# Designing a minibinder for a DUF3572 protein

The target was a DUF3572 domain-containing protein from Rhodospirillales. Its site was a mostly helical surface, with a hydrophobic strip flanked by charged and polar residues.

Target sequence: MDPFKTYEPKPRPVAMKMTPGDAETIALQVVAWIIGDDTMRDRFISITGCGADDLRNRIDQPAFLGSVLDFLLADESSVLAFADHVGLPPDVAMMARAKLPGWSAPN

Starting minibinder, 78 residues: MSEEEEESLSPLYNALKLARKLAKRAEEMDVDVLEILILIFKKLRKKLAEHDNEEKRKELKDFVKEIKEAKKIKKRKK

In silico complex, binder last:
């Protein structure tokens, strides 16, 4: 055991494979970040018209989660802000979108 | 870049970071927002239970409890 210390880490994958379940996990974090940030929450409601009741009723739907990722991906600054906030590579949101239904074009 | 820095790609690790940040600000949030956050983190905890990190899963559960308490306090003041 090396470095600075007295713990024994378990082996971990260097990178996780993205499954549809992983993509849903990413999308749920995006929703949480949006509603937890005053600016992003106001924008989301203004653009989508989706309020608290709609979120509660739709949060289980993979197609809805995909549309939330579409909202995020439409603005690169928002993608970078989310990724920085949670400590993820910016690519992750796009990778998650590709695994969720409801996208009618390949972007 | 070390392999330990690559752990930040884990959905569990990132969900915990987000939960910590939101829990610190829960007193500033409306009841409706808190209810949705509780719903989200319960779902995240369930999905992340399939990962092998029981300790991290328990930590997320504790964050959900903290947010619920903040919501309860806000309802009493209203």
């Amino acid at each position: 055991m090396d470095p600075f210390k007295t713990y024994e880490p378990k082996p971990r994958p260097v990178a996780m494979k993205m499954t549809p379940g992983d993509a849903e996990t990413i999308a749920l974090q995006v929703v949480a970040w949006i509603i937890g940030d005053d600016t992003m929450r106001d924008r989301f409601i203004s653009i989508t018209g989706c309020g608290a009741d709609d979120l509660r009723n739709r949060i289980d739907q993979p197609a809805f989660l995909g549309s939330v990722l579409d909202f995020l991906l439409a603005d690169e600054s928002s993608v970078l802000a989310f990724a920085d906030h949670v400590g993820l590579p910016p690519d992750v949101a796009m990778m998650a979108r590709a695994k969720l239904p409801g996208w009618s074009a390949p972007n | 870049m070390s392999e330990e820095e690559e752990e930040s790609l884990s959905p569990l690790y990132n969900a915990l970071k987000l939960a910590r940040k939101l829990a610190k600000r829960a007193e500033e949030m409306d009841v409706d927002v808190l209810e949705i956050l509780i719903l989200i983190f319960k779902k995240l905890r369930k999905k992340l239970a399939e990962h092998d990190n029981e300790e991290k899963r328990k930590e997320l559960k504790d964050f959900v409890k903290e947010i619920k308490e903040a919501k309860k306090i806000k309802k009493r003041k209203k």

The binder's second helix lay along the target's Leu28, Ala32, Ile35 and Ile59, while its first helix crossed the target's Gln29 and reached toward Leu88. Each trial made one or more replacements in the best design so far, called the parent. All structures and changes in binding were predicted by computation, and none was confirmed by measurement.

## The second helix and the amino terminus

The first trial combined Glu35Trp, Leu44Val and Lys47Val. The binder's Glu35 and Lys47 had formed salt bridges with the target's Arg56 and Glu24, respectively, and Leu44 had rested on the target's Thr25 and Leu28. The set was predicted to be deleterious and was dropped. Trp35 found no steady partner, Val44 kept only the target's Leu28, and Val47 met the target's Gly21. Losing the charge pairs that flanked the hydrophobic strip was a likely cost.

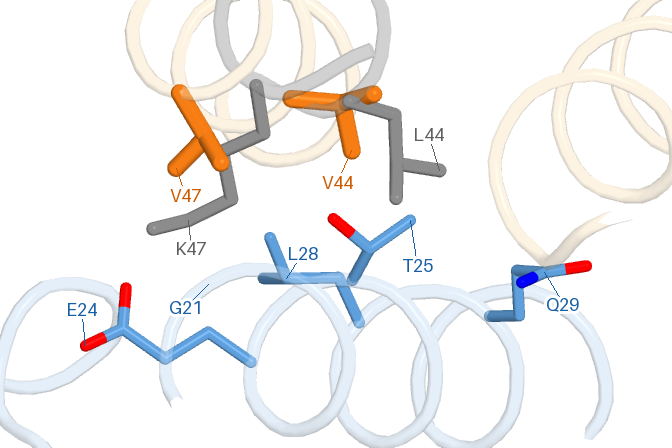
Lys47Val and Leu44Val near the target's Gly21, Glu24, Thr25 and Leu28, with old side chains gray, new ones orange and target residues blue. In every panel, a dashed line is a polar contact in that particular model; the discussion ignores those that don't recur across predictions.

Glu4Lys reversed a charge near the binder's amino terminus, where the glutamate had no steady target contact. The replacement was predicted to be neutral, so the parent stayed. Lysine found no partner either, which probably explained the indifference.

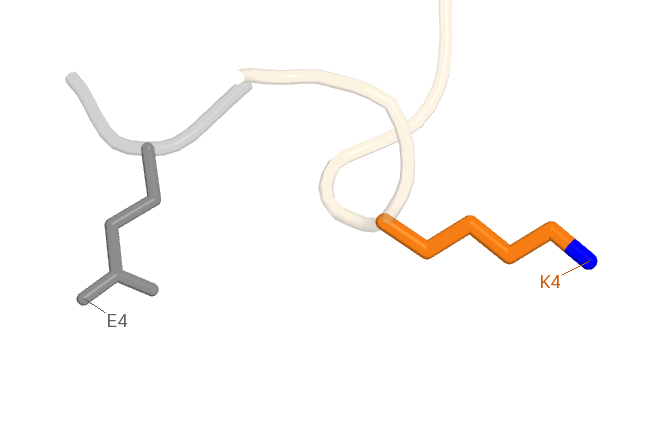
Glu4Lys, with the old binder laid onto the new pose and no target residue close enough to draw.

Next came Glu4Leu, Leu37Glu, Phe41Met and Lys47Phe. The binder's Glu4 was free, Leu37 lay against the target's Ala32 and Ile35, Phe41 touched that same alanine, and Lys47 contacted the target's Glu24 and Leu28. This design was a far poorer predicted binder and was discarded. It could not be placed reliably on the target, so its contacts were unknown. Burying a carboxylate at position 37 would be costly, though the other replacements may have contributed.

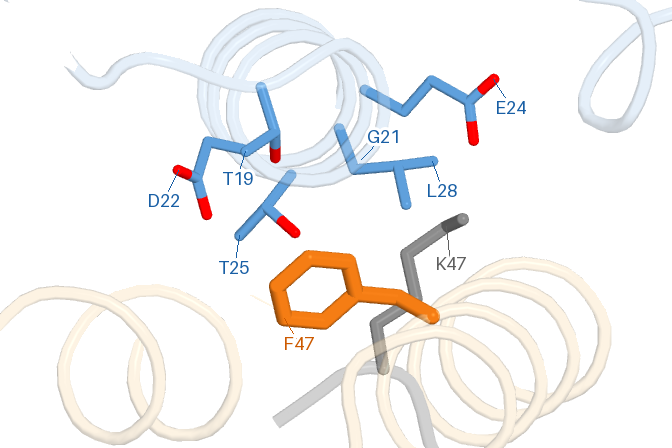
Lys47Phe near the target's Gly21, Glu24, Thr25 and Leu28.

## The first helix and its neighbors

Of the binder residues changed by Glu6Lys, Glu7Ser, Lys21Gly and His51Ala, only Lys21 had a steady partner: it leaned on the target's His85 and hydrogen-bonded to its backbone. The predicted effect was neutral, and the parent was retained. None of the new residues held the target, although the binder's Lys17 now reached the target's Val86. The His85 contact appeared dispensable in this setting.

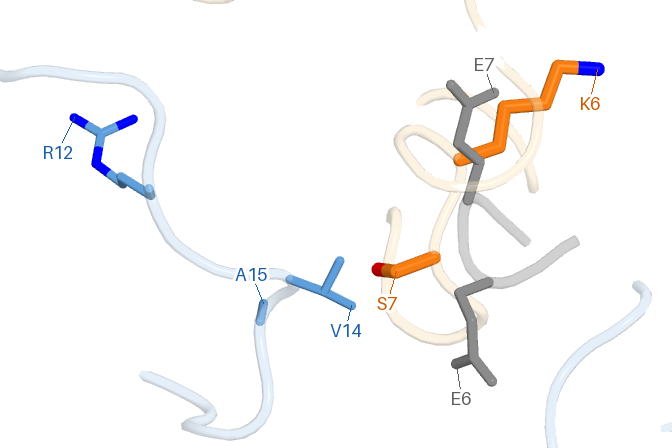
Glu7Ser and Glu6Lys near the target's Arg12, Val14 and Ala15.

Leu18Tyr was paired with Arg25Asp. The binder's Leu18 had nestled among the target's Gln29, Trp33 and Val86, and Arg25 had hydrogen-bonded to the backbone of the target's Gly36. A poorer predicted binder resulted and was set aside. Tyr18 touched the target's Ala32, Trp33, His85 and Val86 but left Gln29, while Asp25 had no partner. Aspartate is short and cannot donate a hydrogen bond as arginine does, which may have mattered alongside the bulk of tyrosine.

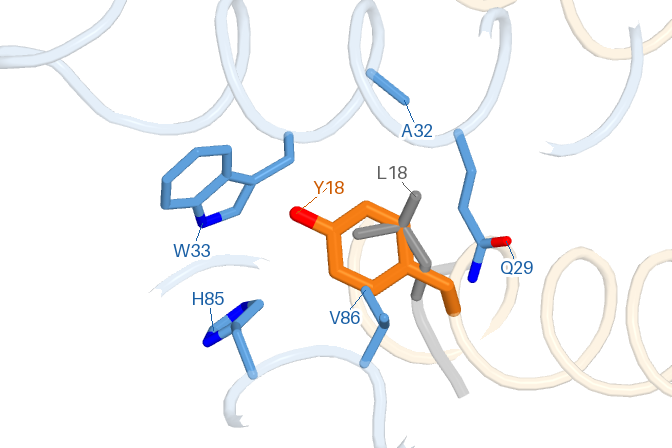
Leu18Tyr among the target's Gln29, Ala32, Trp33, His85 and Val86.

Another trial shortened the binder's uninvolved Glu4 and Glu6, along with Leu44, which covered the target's Thr25 and Leu28. Together, Glu4Asp, Glu6Asp and Leu44Val were predicted to be neutral and were not adopted. The aspartates stayed free, and Val44 again touched only the target's Leu28. Because valine was tolerated here, the first trial's setback more likely came from replacing the binder's Glu35, Lys47 or both.

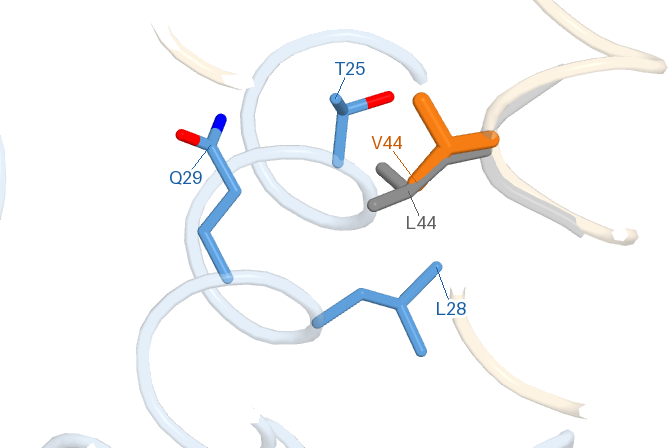
Leu44Val beside the target's Thr25, Leu28 and Gln29.

Asn14Ser was tried alone, at a binder position that rested against the target's Leu88. It was predicted to be beneficial, and this design became the parent. Serine kept that contact, added the target's Val86 and hydrogen-bonded to the target's Gln29. The binder's Lys17 also reached Val86 on the target. A compact side chain with a hydroxyl seemed to suit this spot, supplying a polar partner while allowing a close approach.

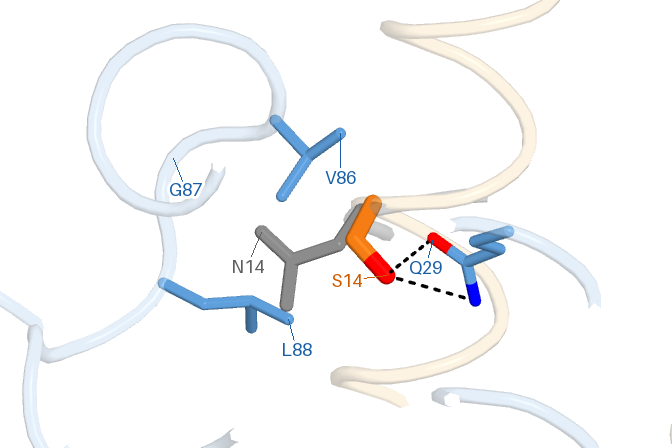
Asn14Ser among the target's Gln29, Val86, Gly87 and Leu88.

Glu3Lys, Glu4Asp, Leu22Lys and Phe41Tyr followed. The binder's two glutamates had no steady contacts, while Leu22 grazed the target's Ala32 and Gly36, and Phe41 brushed the same alanine. The combination was predicted to be strongly deleterious, leaving the parent in place. Lys22 hydrogen-bonded to the backbone of the target's Ala32, and Tyr41 remained a glancing contact. The binder's Ser14 traded its bond to the target's Gln29 for one to the Val86 backbone, and Lys17 and Leu18 lost hold of that valine. Polar groups near the target's Ala32 may have disturbed the seating of the first helix.

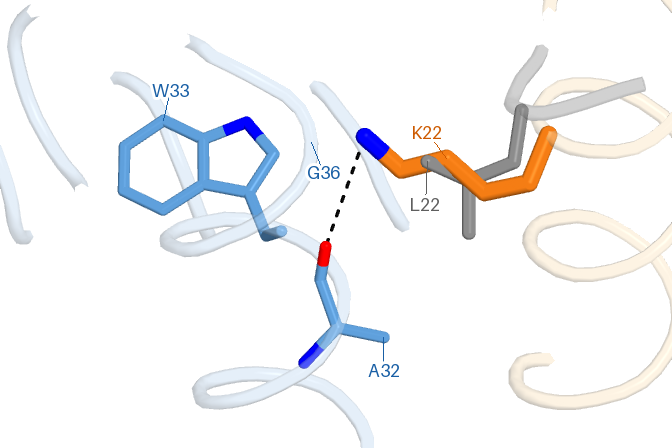
Leu22Lys beside the target's Ala32, Trp33 and Gly36.

Ser10Tyr changed a binder residue that only skimmed the target's Leu88, while Ile67Leu and Ala70Glu altered third-helix positions with no target contact. Predicted binding was essentially unchanged, and the set was not kept. Tyr10 still only skimmed the leucine, so the ring apparently added little useful surface. A salt bridge appeared between the binder's Asp32 and the target's Arg56, without an evident net gain.

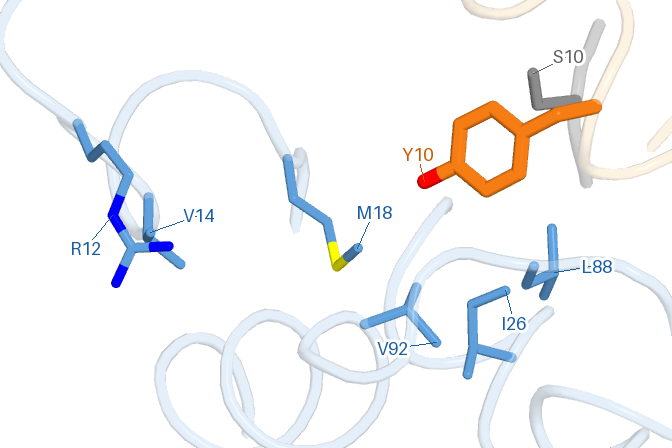
Ser10Tyr near the target's Val14, Met18, Ile26 and Leu88.

## Around the target's Gln29 and Thr25

Ser14Tyr, Ala15Ser and Arg25Thr each changed a hydrogen-bonding position. The binder's Ser14 side chain and Ala15 backbone had bonded to the target's Gln29, and Arg25 to the target's Gly36 backbone. This variant was a poorer predicted binder and went no further. Tyr14 lay across the target's Val86, Gly87 and Leu88 without bonding to Gln29. Ser15 did bond to that glutamine, but Thr25 on the binder reached nothing. Crowding at positions 14 and 15, or the lost backbone bond at 25, could have been responsible.

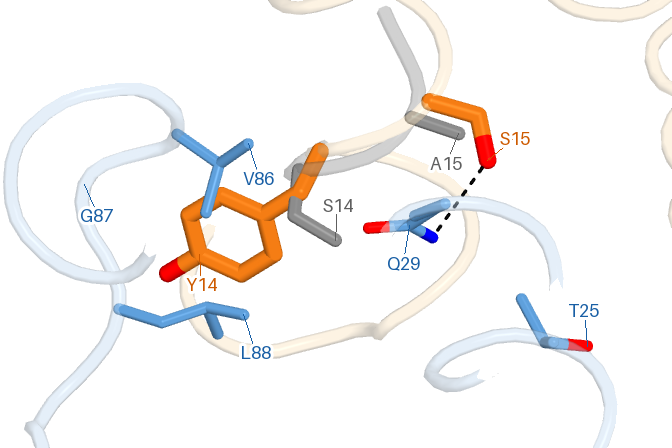
Ser14Tyr and Ala15Ser near the target's Thr25, Gln29, Val86 and Leu88.

Leu18Gln, Lys43Met and Leu44Trp involved both binding helices. The binder's Leu18 had touched the target's Gln29, Trp33 and Val86. Lys43 had met the target's Leu28 and formed a salt bridge with Asp60, while Leu44 had covered the target's Thr25, Leu28 and Gln29. The trio was predicted to be beneficial and was carried forward. Gln18 hydrogen-bonded to both the side chain and backbone of the target's Gln29. Met43 gave up the salt bridge but lay against the target's Leu28, Ile59 and Asp60, and Trp44 retained the leucine's partners. Polar pairing beside broader hydrophobic coverage was a plausible explanation, though no replacement was isolated.

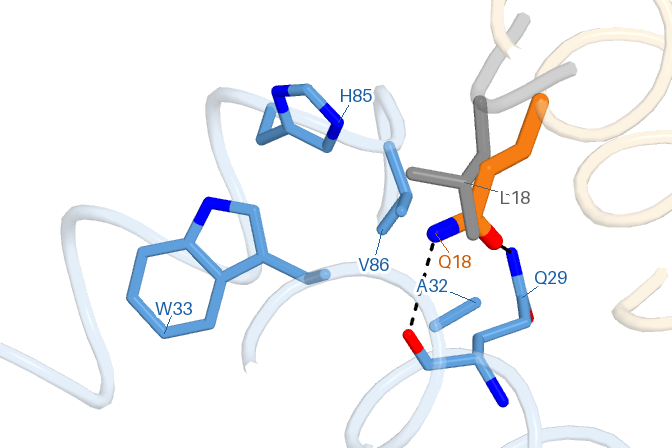
Leu18Gln among the target's Gln29, Ala32, Trp33 and Val86.

Glu7Ser then accompanied Pro11Ile. The binder's Glu7 had no steady partner, and Pro11 by now sat on the target's Asp22, Thr25 and Ile26. The pair gave a better predicted binder, which took over as parent. Ile11 kept the proline's partners, Ser7 brushed the target's Met16 and Lys17, and the binder's Ser8 gained a hydrogen bond to the target's Asp22. Isoleucine may have filled the patch better while restoring the backbone hydrogen-bond donor that proline lacks. Glu7Ser had earlier belonged to a neutral set, which hinted at position 11 without proving its role.

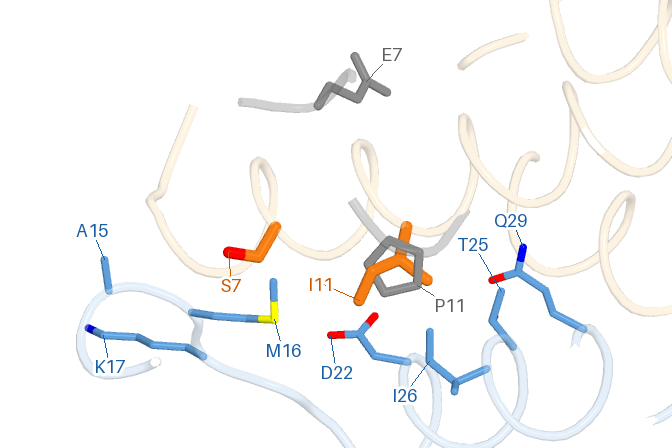
Pro11Ile and Glu7Ser near the target's Met16, Lys17, Asp22, Thr25 and Ile26.

Glu4Gln, Ile11Phe, Asp30Glu and Ile40Thr were made together. The binder's Glu4 now touched the target's Lys17 and Thr19, Ile11 occupied the patch just described, and Asp30 grazed the target's Arg41. Ile40 was seated among the target's Leu28, Val31, Ala32 and Ile59. Overall, the set was predicted to be neutral, so the parent stood. Gln4 hydrogen-bonded to the target's Asp22 and Lys17 backbone, and Phe11 reached the target's Met18 and Leu88. Glu30 had no partner, however, and Thr40 made only faint contact. Gains on the first helix may have offset looser packing on the second.

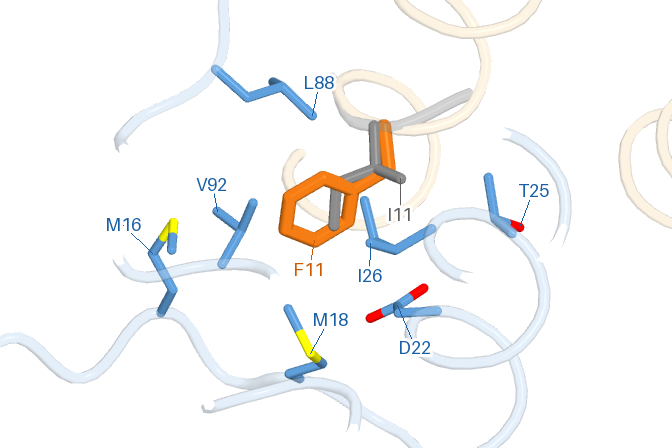
Ile11Phe among the target's Met18, Asp22, Ile26 and Leu88.

Ala15Glu, a single replacement, changed a binder residue pressed against the target's Gln29. It was predicted to be deleterious and was rejected. Glutamate touched the target's Thr25 as well as Gln29 but formed no salt bridge, and the binder's Leu39 lost the target's Ile59. The space probably suited a methyl group better than a long, charged side chain.

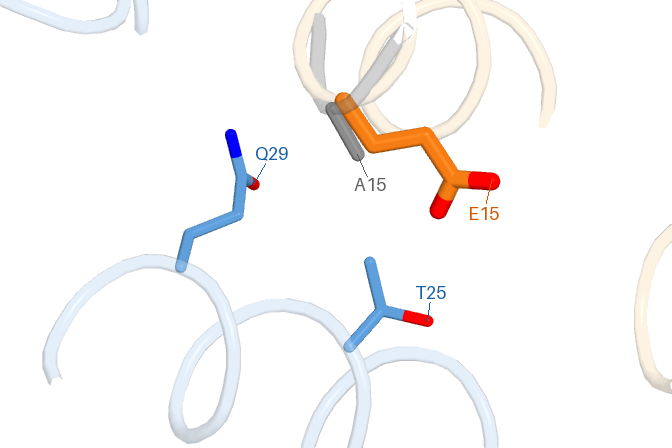
Ala15Glu beside the target's Thr25 and Gln29.

Ala15Val revisited that contact with the target's Gln29, together with Arg25Lys at the bond to the target's Gly36 backbone. The parent remained the better predicted binder and was kept. Both new residues preserved those interactions, but the binder's Leu39 again lost the target's Ile59, and Lys47 lost a hydrogen bond to the target's Gly21 backbone. Valine's extra bulk may have nudged the helices, although an effect of lysine could not be excluded.

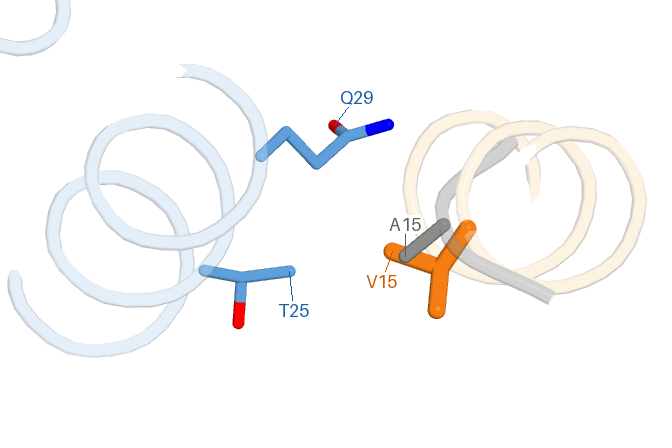
Ala15Val beside the target's Thr25 and Gln29.

## The hydrophobic strip and its borders

The following trial comprised Leu12Ile, Leu37Lys, Met43Trp and Lys47Leu. The binder's Leu12 had grazed the target's Thr25, and Leu37 had covered the target's Ala32 and Ile35. Met43 had lain on the target's Leu28, Ile59 and Asp60, while Lys47 had bonded to the target's Glu24 and Gly21. The predicted effect was severely deleterious, and the design was abandoned. No dependable binding arrangement emerged. As in the third trial, position 37 had acquired a charge and Lys47 had become hydrophobic, making both suspects without separating them.

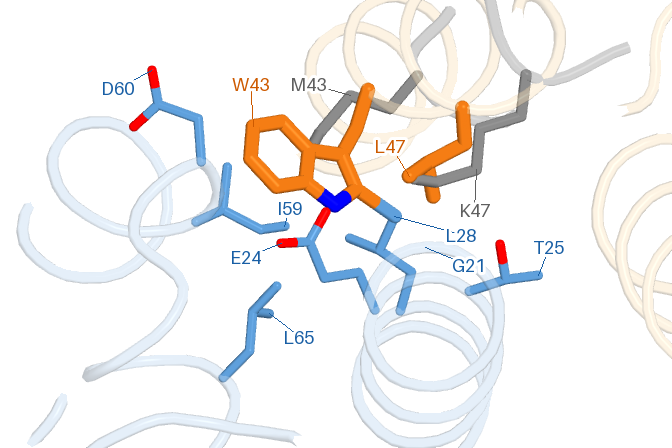
Met43Trp and Lys47Leu near the target's Glu24, Leu28, Ile59 and Asp60.

Ser14Ala, Arg25Met and Ile40Pro came next. The binder's Ser14 had bonded to the target's Gln29 and Val86 backbone, Arg25 had bonded to the target's Gly36, and Ile40 had filled the hollow around the target's Val31. The result was a much poorer predicted binder, which was not retained. Ala14 and Met25 lost those hydrogen bonds. Pro40 still touched the target's Leu28, Ala32 and Ile59 but missed Val31. Since threonine had been tolerated there in another combination, proline's tendency to distort a helix may have compounded the polar losses.

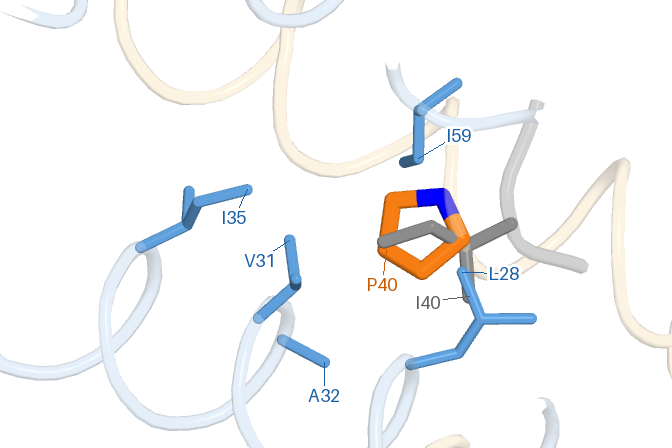
Ile40Pro among the target's Leu28, Val31, Ala32, Ile35 and Ile59.

Ile11Met, Ala15Leu and Asp32Gln altered binder residues that touched, respectively, the target's patch around Ile26, its Gln29 and its Ala52. They were predicted to be deleterious as a group, and the parent continued. Leu15 and Gln32 kept their partners, but Met11 lost the target's Thr25, as did the binder's Trp44. The binder's Leu39 and Lys47 also lost the target's Ile59 and the Glu24 salt bridge, respectively. The recurring loss at Leu39 suggested that bulk at position 15 shifted the whole interface.

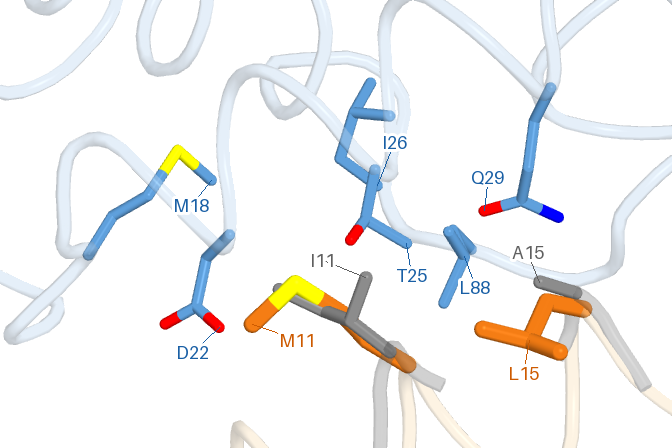
Ile11Met and Ala15Leu near the target's Asp22, Thr25, Ile26 and Gln29.

Met29Phe, Val33Thr, Arg57Ala and Lys58Ala were combined. The binder's Met29, in a loop, had just brushed the target's Gly36, and Val33 had touched the target's Ile35 and Arg41. The two basic residues, in the binder's third helix, had no steady contacts. This set was predicted to be beneficial and was adopted. Phe29 settled onto the target's Gly36, Thr33 kept only the target's Ile35, and the alanines stayed clear. Glycine leaves backbone exposed for a flat ring to cover, which may have helped, but the credit could not be assigned to one replacement.

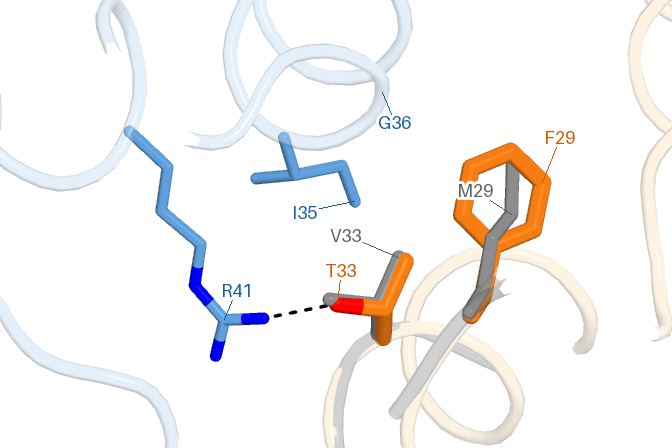
Val33Thr and Met29Phe near the target's Ile35, Gly36 and Arg41.

## What the site asks of a binder

That last design was the best overall and a far better predicted binder than the start. It carried Glu7Ser, Pro11Ile, Asn14Ser, Leu18Gln, Met29Phe, Val33Thr, Lys43Met, Leu44Trp, Arg57Ala and Lys58Ala.

Final sequence: MSEEEESSLSILYSALKQARKLAKRAEEFDVDTLEILILIFKMWRKKLAEHDNEEKAAELKDFVKEIKEAKKIKKRKK

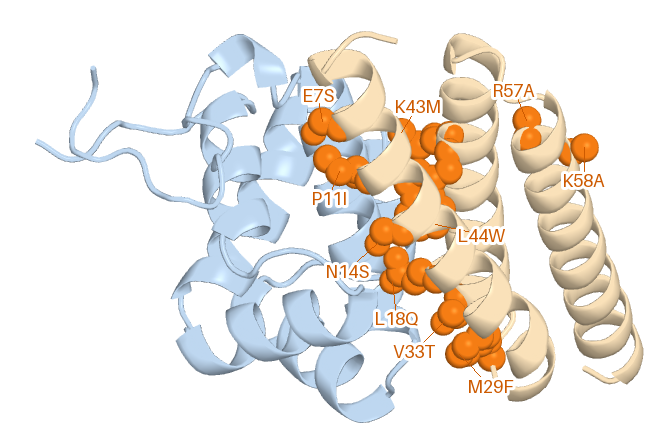
The final complex, with the target pale blue, the binder pale orange and side chains that differ from the start as orange spheres.

The predictions favored a hydrophobic second helix, with the binder's Ile36, Leu37, Leu39, Ile40, Met43 and Trp44 covering the target's strip around Leu28, Ala32, Ile35 and Ile59. At its borders, they favored keeping the binder's Glu35 opposite the target's Arg56, and Lys47 opposite the target's Glu24.

Around the target's Gln29, the preferred binder residues were a small hydroxyl at position 14, alanine at 15 and an amide at 18. Isoleucine at binder position 11 suited the target's Ile26 patch, while the binder's Arg25 and Phe29 offered a hydrogen-bond donor and a flat ring to the target's Gly36. Only the preferences at 14 and 15 rested on single replacements, so the others were less certain.

The predictions argued against enlarging the binder's Ala15 and, more tentatively, against charge at positions 22 or 37, proline at 40, and stripping the polar groups from Ser14, Arg25 or Lys47.